Antibody Fv variants against UPF0122 protein VUQ09_04115

The starting design was an antibody Fv that sat on UPF0122 protein VUQ09_04115 using loops from both its heavy and light chains. All structures and binding effects described here were computed, not measured. Residues are numbered sequentially along each chain.

Target sequence: MQLEKTLKMNMLFDFYGELLTNKQQDYLHYYYREDYSLGEIAEQTGVTRQAVFDNIRRSEALLNDYEQSLQLYKKNKERQQKMNQLRTYIDKHYDQDQTLQALVRALK

Starting design: VH: QVQLVQSGAEVKKPGASVKVSCKAFGYTFTESMIHWVRQAPGQGLEWVGWIDPYWGKTHYAQKFQGRVTMTRDTSISTAYMELSRLRSDDTAVYYCARHPLGSSLTIESWGQGTMVTVSS VL: DIQMTQSPSSVSASVGDRVTIACQASQKIDSYLNWYQQRPGKAPQLLIYKASSLQSGVPSRFSGSGSGTDFTLTINSLQPEDFATYYCQQNWDDPFTFGGGTKLEIK

Predicted complex (target, then binder):
Amino acid sequence: MQLEKTLKMNMLFDFYGELLTNKQQDYLHYYYREDYSLGEIAEQTGVTRQAVFDNIRRSEALLNDYEQSLQLYKKNKERQQKMNQLRTYIDKHYDQDQTLQALVRALK
Amino acid sequence: QVQLVQSGAEVKKPGASVKVSCKAFGYTFTESMIHWVRQAPGQGLEWVGWIDPYWGKTHYAQKFQGRVTMTRDTSISTAYMELSRLRSDDTAVYYCARHPLGSSLTIESWGQGTMVTVSS
Amino acid sequence: DIQMTQSPSSVSASVGDRVTIACQASQKIDSYLNWYQQRPGKAPQLLIYKASSLQSGVPSRFSGSGSGTDFTLTINSLQPEDFATYYCQQNWDDPFTFGGGTKLEIK
């Protein structure tokens, strides 16, 4: 629940973070990457805990809006699923083709 | 060399619109944001907004929200700023400026400026 | 909006002088503060970013310092080409506001 949302937010931040202000990026970085509490961020930045929470919530909403428009996360997940299917098929049917195995491994 | 070349000076009447162009050279157009900044005669610099040419996403200063539209044409590496319902206090030089993504989130290179004069 | 206050608004100095320009933000902006030089009739040019990092091609006589709300641009051994107007800008939060400028004039 919390873990799933955290993983998604980190992926969206990787994709769209450069479209955010430095304030938004720093707050998201502290919260999601450095595991700071809202209180710790507030103390460090000289604002209230509520102001930090509001900023993070707006930033999350903005990341979701970018994803709704651009769908990089969705397309990345679909690509990974197709790559996993491809890897499985090649492992099962072409396990002795060392060139093909090397090419698939390079796709990451 | 990075270069931003803007369209020529414009004279407009109040209530009209103006569209300023900014053509980029010397870098991959979609790998930098474009900021727009204006300077009224004898005054300081005022940030108008930015556009990300890859995504087409924009951020406008609240003062200009509803009157400014920033667009781009990636096929000709050109950004545009259109300002509508012009007033005399919109008289300014309008600059475009390059902000490389993945850098320190700052403006590095500026266009030459486009003078927009709004007069009766 | 974050207000950026520059001081002085103008300064007269001679070639070889050391000049210090101050910039104060109305709220904490960490180190997200840039300095620009604008010569008469020209577009601004970036000098300093992230408060203290010197842009490529900018002479080492320029330096920046500060964090939080108080920032300083220093020009050591002033040269004839340094007579211009200087602006600070915060890029911490929207809108990315500029200071009012400091005009550096030859004495």

In CDR-H2, heavy Trp55 lay against target Leu19, Leu70 and Leu72, while CDR-H3 met target Glu18. The light chain covered a more polar stretch, with light Tyr32 on target Asn22 and Asp26, light Trp92 across target Asn22, Lys23, Asp26 and Tyr27, and light Asp93 paired with target Lys23. This design was the first incumbent, the running best on which each trial was built and against which it was judged.

Trial 1, heavy Trp55Asp, was predicted to weaken binding greatly. The indole had rested on target Leu19, Leu70 and Leu72, and with aspartate the complex could not be modelled reliably. A small, charged side chain is probably a poor cover for these leucines.

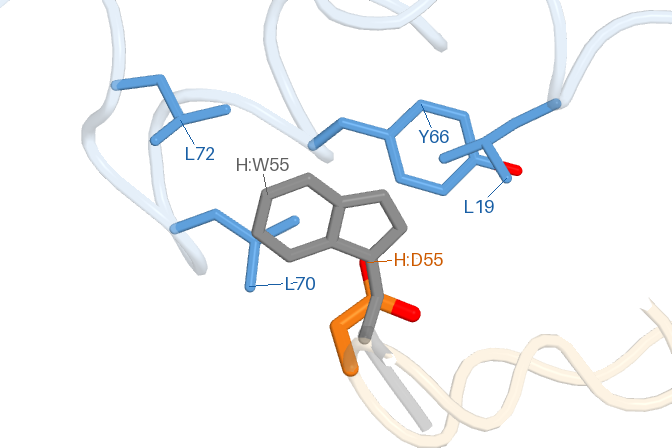
Heavy Trp55Asp near target Leu19, Tyr66, Leu70 and Leu72, with the old side chain gray, the new one orange and target residues blue. Each close-up shows one of several predicted models, with close polar atoms joined by dashes; the discussion ignores those that don't recur across predictions.

In trial 2, heavy Gly102His scored about level with the incumbent and was not kept. This CDR-H3 glycine had hydrogen-bonded to target Glu18 through its backbone. Histidine also bonded to Glu18 and leaned against it, but the added contact brought no evident benefit.

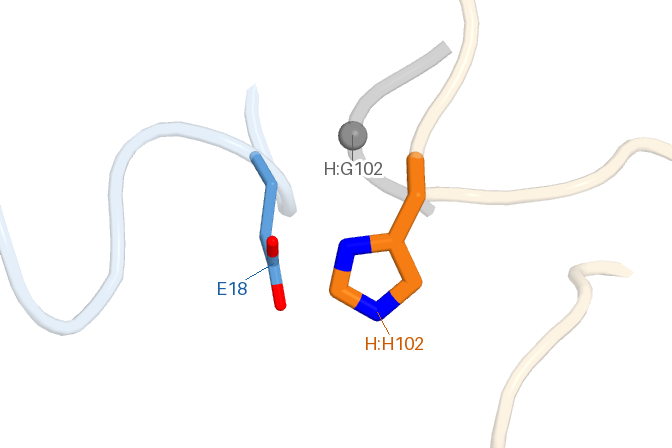
Heavy Gly102His beside target Glu18.

Light Asp93Ala, in trial 3, gave a far poorer predicted binder. It removed the CDR-L3 salt bridge to target Lys23, and no dependable binding geometry emerged. The charge pair likely helped hold the light chain in place.

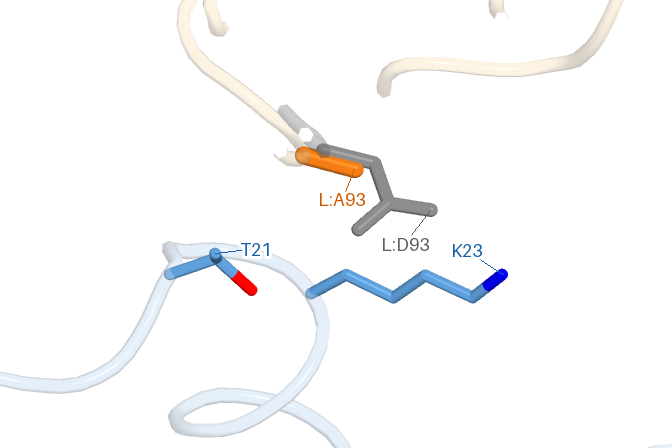
Light Asp93Ala with target Thr21 and Lys23.

Trial 4 combined light Lys28Gln with light Asn91Arg and scored far below the incumbent. Light Lys28 in CDR-L1 had only grazed target Gln44 and Thr45, whereas light Asn91 in CDR-L3 had made a backbone hydrogen bond to target Asn22. The variant's placement was uncertain. A bulky arginine may have crowded Asn22, though neither mutation was tested alone.

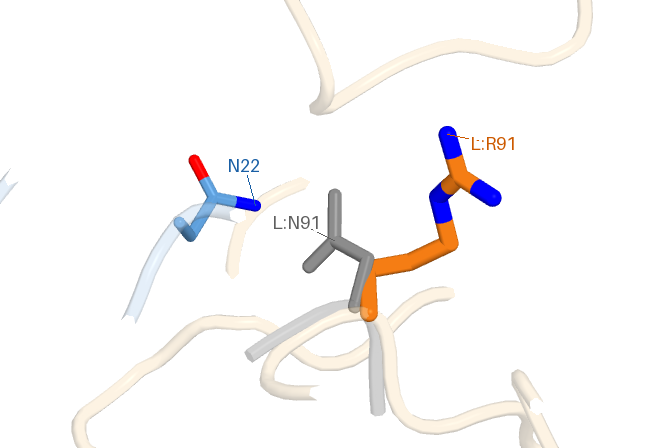
Light Asn91Arg next to target Asn22.

Heavy Lys57Val, in trial 5, was expected to enhance affinity greatly and became the incumbent. The CDR-H2 lysine had touched target Tyr66 and hydrogen-bonded to target Ser69. Valine gave up that bond and nestled against target Leu19 and Tyr66, while heavy Met33 and Trp50 also came into contact with Leu19. A compact, nonpolar side chain apparently let the heavy chain settle more closely on this hydrophobic surface.

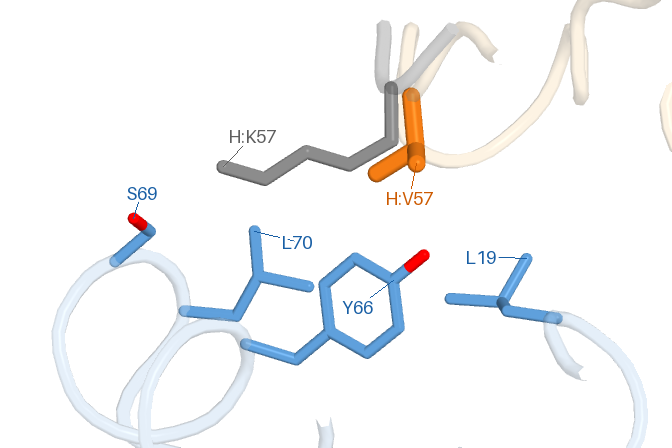
Heavy Lys57Val among target Leu19, Tyr66, Ser69 and Leu70.

With light Tyr32Gln, trial 6 was predicted to bind much worse. The CDR-L1 tyrosine had lain against target Asn22 and Asp26 and hydrogen-bonded to the latter. Glutamine can also form hydrogen bonds, yet it yielded no convincing complex, suggesting that the ring's shape and reach mattered.

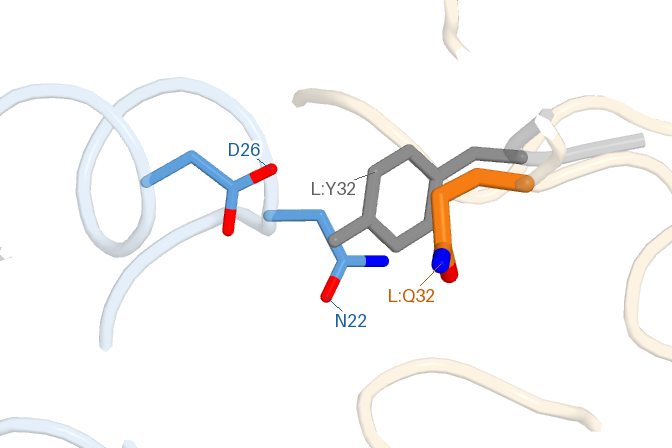
Light Tyr32Gln with target Asn22 and Asp26.

Trial 7 paired heavy Ser104Gly with light Trp92Phe and was expected to reduce affinity sharply. The CDR-H3 serine had made a backbone hydrogen bond to target Asn22. The CDR-L3 tryptophan had covered target Asn22, Lys23, Asp26 and Tyr27, bonding backbone to backbone with Lys23. The variant could not be placed with confidence. A looser loop, a smaller ring or both could have been responsible.

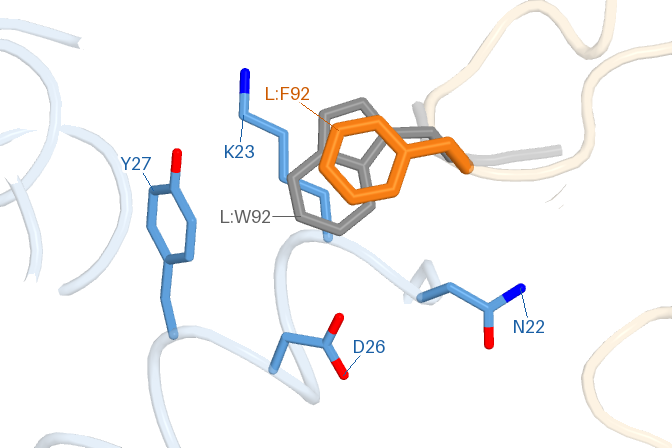
Light Trp92Phe alongside target Asn22, Lys23, Asp26 and Tyr27.

In trial 8, heavy Leu105Gln and light Gln27Asp were together predicted to strengthen binding, and both were carried forward. The CDR-H3 leucine had rested on target Thr21 and Asn22. Glutamine stayed on Thr21 and added hydrogen bonds to the backbone of target Leu20 and Asn22. Light position 27, in CDR-L1, had no persistent target contact before or after. An amide satisfying backbone polar groups is therefore the likelier explanation, but the trial did not separate the mutations.

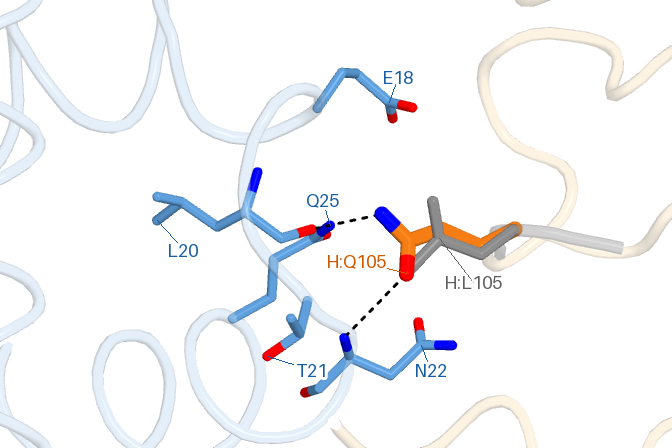
Heavy Leu105Gln near target Glu18, Leu20, Thr21, Asn22 and Gln25.

Heavy Ser104Gln left predicted affinity essentially unchanged in trial 9, so serine stayed. The backbone hydrogen bond to target Asn22 survived, as suits a contact that needs no particular side chain. Neighboring heavy Gln105 gained contact with Asn22, to no clear effect.

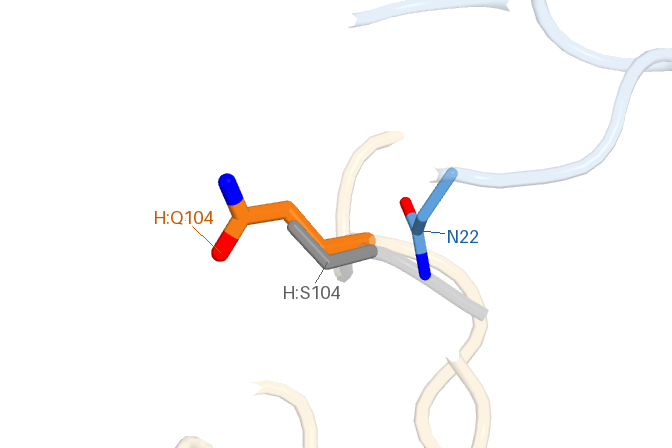
Heavy Ser104Gln beside target Asn22.

Trial 10, heavy Gln105Gly with light Trp92Phe, scored below the incumbent. Glycine lost the glutamine's hydrogen bonds to the target backbone and its contact with target Thr21. Phenylalanine held on to target Asn22 and Lys23, including the backbone bond, but no longer reached Asp26 or Tyr27. Light Phe96 picked up contact with target Thr21, evidently too little to compensate. Either mutation could have contributed to the decline.

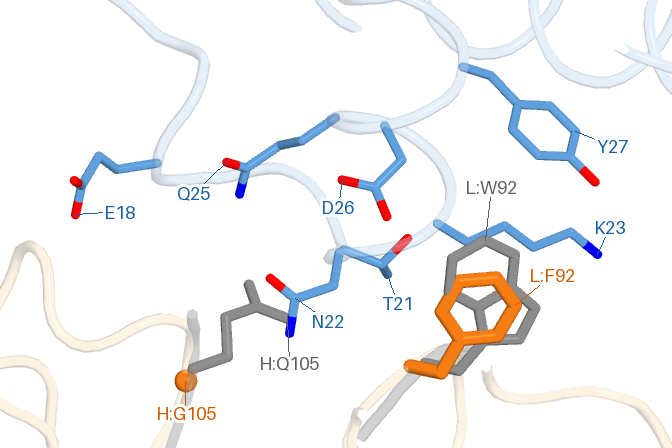
Light Trp92Phe and heavy Gln105Gly with target Thr21, Asn22, Lys23, Asp26 and Tyr27.

Tested alone in trial 11, light Trp92Val was predicted to bind far worse. No reliable arrangement replaced the tryptophan's contacts with target Asn22, Lys23, Asp26 and Tyr27. Valine is nonpolar but presumably too short to span that stretch of helix.

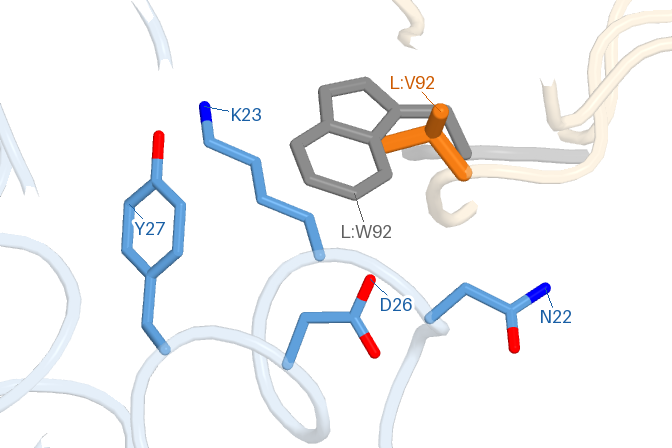
Light Trp92Val near target Asn22, Lys23, Asp26 and Tyr27.

Trial 12 introduced heavy Met33Phe and heavy Asp52Asn, giving a better predicted binder that became the incumbent. In the preceding incumbent, the CDR-H1 methionine only brushed target Glu18, whereas phenylalanine pressed against both Glu18 and Leu19. In CDR-H2, asparagine touched target Leu19 as aspartate had. The ring may have filled space better, and removing a charge beside the leucine may have eased its burial, but their separate effects are unknown.

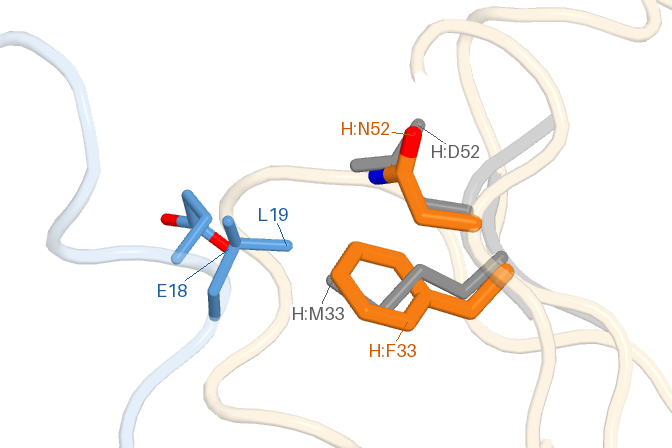
Heavy Met33Phe and heavy Asp52Asn with target Glu18 and Leu19.

Heavy Trp55Tyr, in trial 13, was predicted to bind about as well as the incumbent and was not adopted. Tyrosine lost contact with target Leu19 but still covered Leu70 and Leu72. A smaller aromatic ring seemed sufficient, perhaps because other heavy-chain residues also covered Leu19.

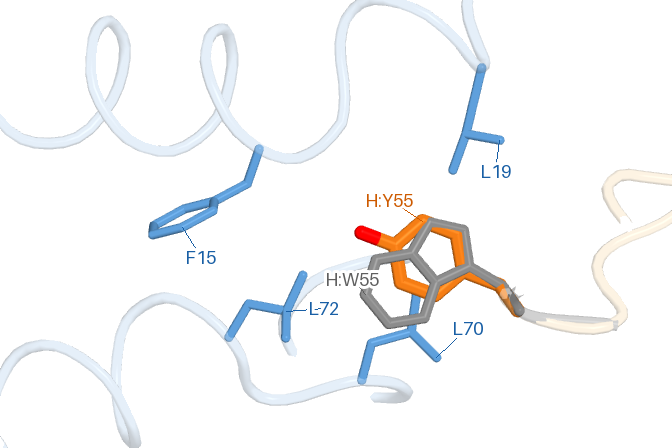
Heavy Trp55Tyr among target Phe15, Leu19, Leu70 and Leu72.

In trial 14, heavy Trp55Leu plus light Trp92Ser was expected to reduce affinity severely. The mutations took one indole off the target's leucine patch and another off the helix around target Lys23, leaving no trustworthy model of the complex. Lost aromatic surface is a plausible cause, although the damage cannot be divided between the sites.

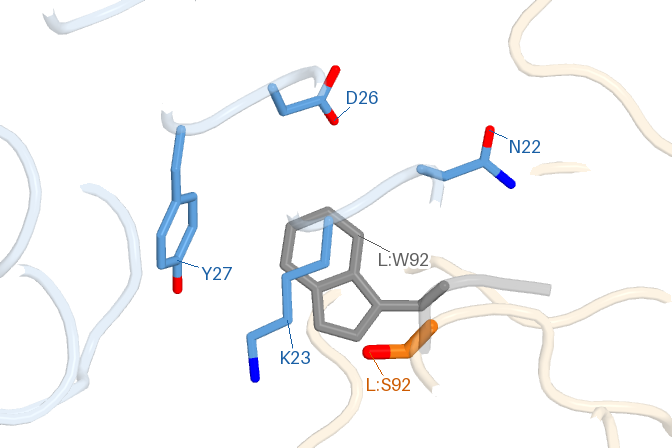
Light Trp92Ser with target Asn22, Lys23, Asp26 and Tyr27.

Light Trp92Asp scored far below the incumbent in trial 15. The tryptophan's broad contact gave way to an uncertain placement. Aspartate offers little surface and might be repelled by target Asp26, though the similar result with valine suggests that losing the ring was enough.

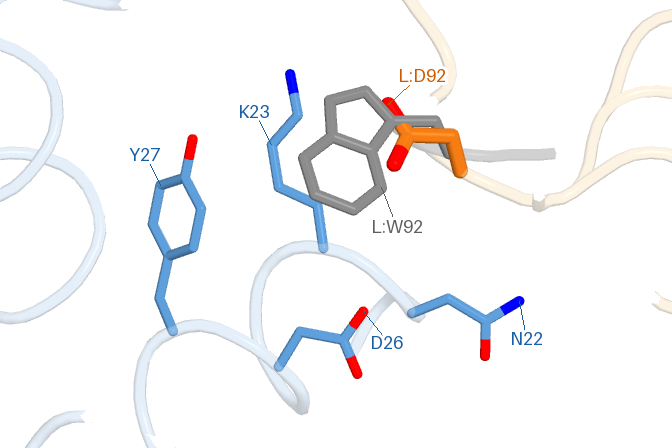
Light Trp92Asp beside target Asn22, Lys23, Asp26 and Tyr27.

The best design overall came from trial 12 and carried heavy Met33Phe, Asp52Asn, Lys57Val and Leu105Gln, with light Gln27Asp. It was predicted to bind far better than the start, and its interface was modelled with confidence.

Final design: VH: QVQLVQSGAEVKKPGASVKVSCKAFGYTFTESFIHWVRQAPGQGLEWVGWINPYWGVTHYAQKFQGRVTMTRDTSISTAYMELSRLRSDDTAVYYCARHPLGSSQTIESWGQGTMVTVSS VL: DIQMTQSPSSVSASVGDRVTIACQASDKIDSYLNWYQQRPGKAPQLLIYKASSLQSGVPSRFSGSGSGTDFTLTINSLQPEDFATYYCQQNWDDPFTFGGGTKLEIK

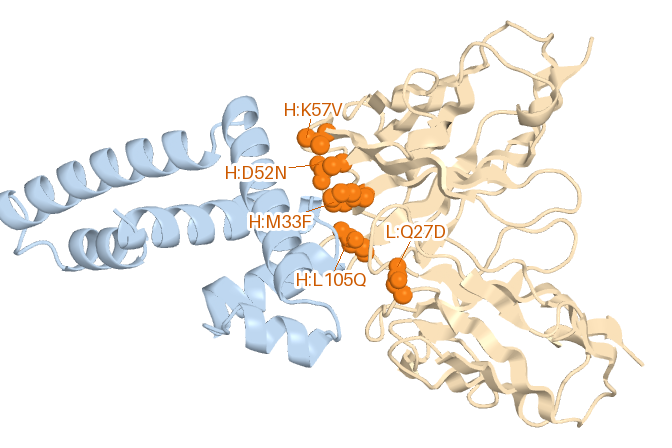
The whole final complex, with the target pale blue, the binder pale orange and side chains that differ from the start as orange spheres.

On the heavy chain, the predictions favored uncharged, largely hydrophobic cover for target Leu19, Tyr66, Leu70 and Leu72. That meant tryptophan or tyrosine at heavy 55, a compact valine at heavy 57, and phenylalanine at heavy 33 together with asparagine at heavy 52. Glutamine at heavy 105, favored alongside light Asp27, supplied hydrogen bonding to the target backbone. Larger side chains at heavy 102 and 104 offered no advantage.

On the light chain, the predictions favored keeping Tyr32 and the broad ring of Trp92 over the target helix from Asn22 to Tyr27, with an acidic residue at light 93 facing target Lys23. They argued against aspartate at heavy 55, lysine at heavy 57, small side chains at light 92, and loss of the light Tyr32 ring or the salt bridge. Arginine at light 91 and glycine at heavy 104 or 105 also warrant caution, though each was tried only in combination.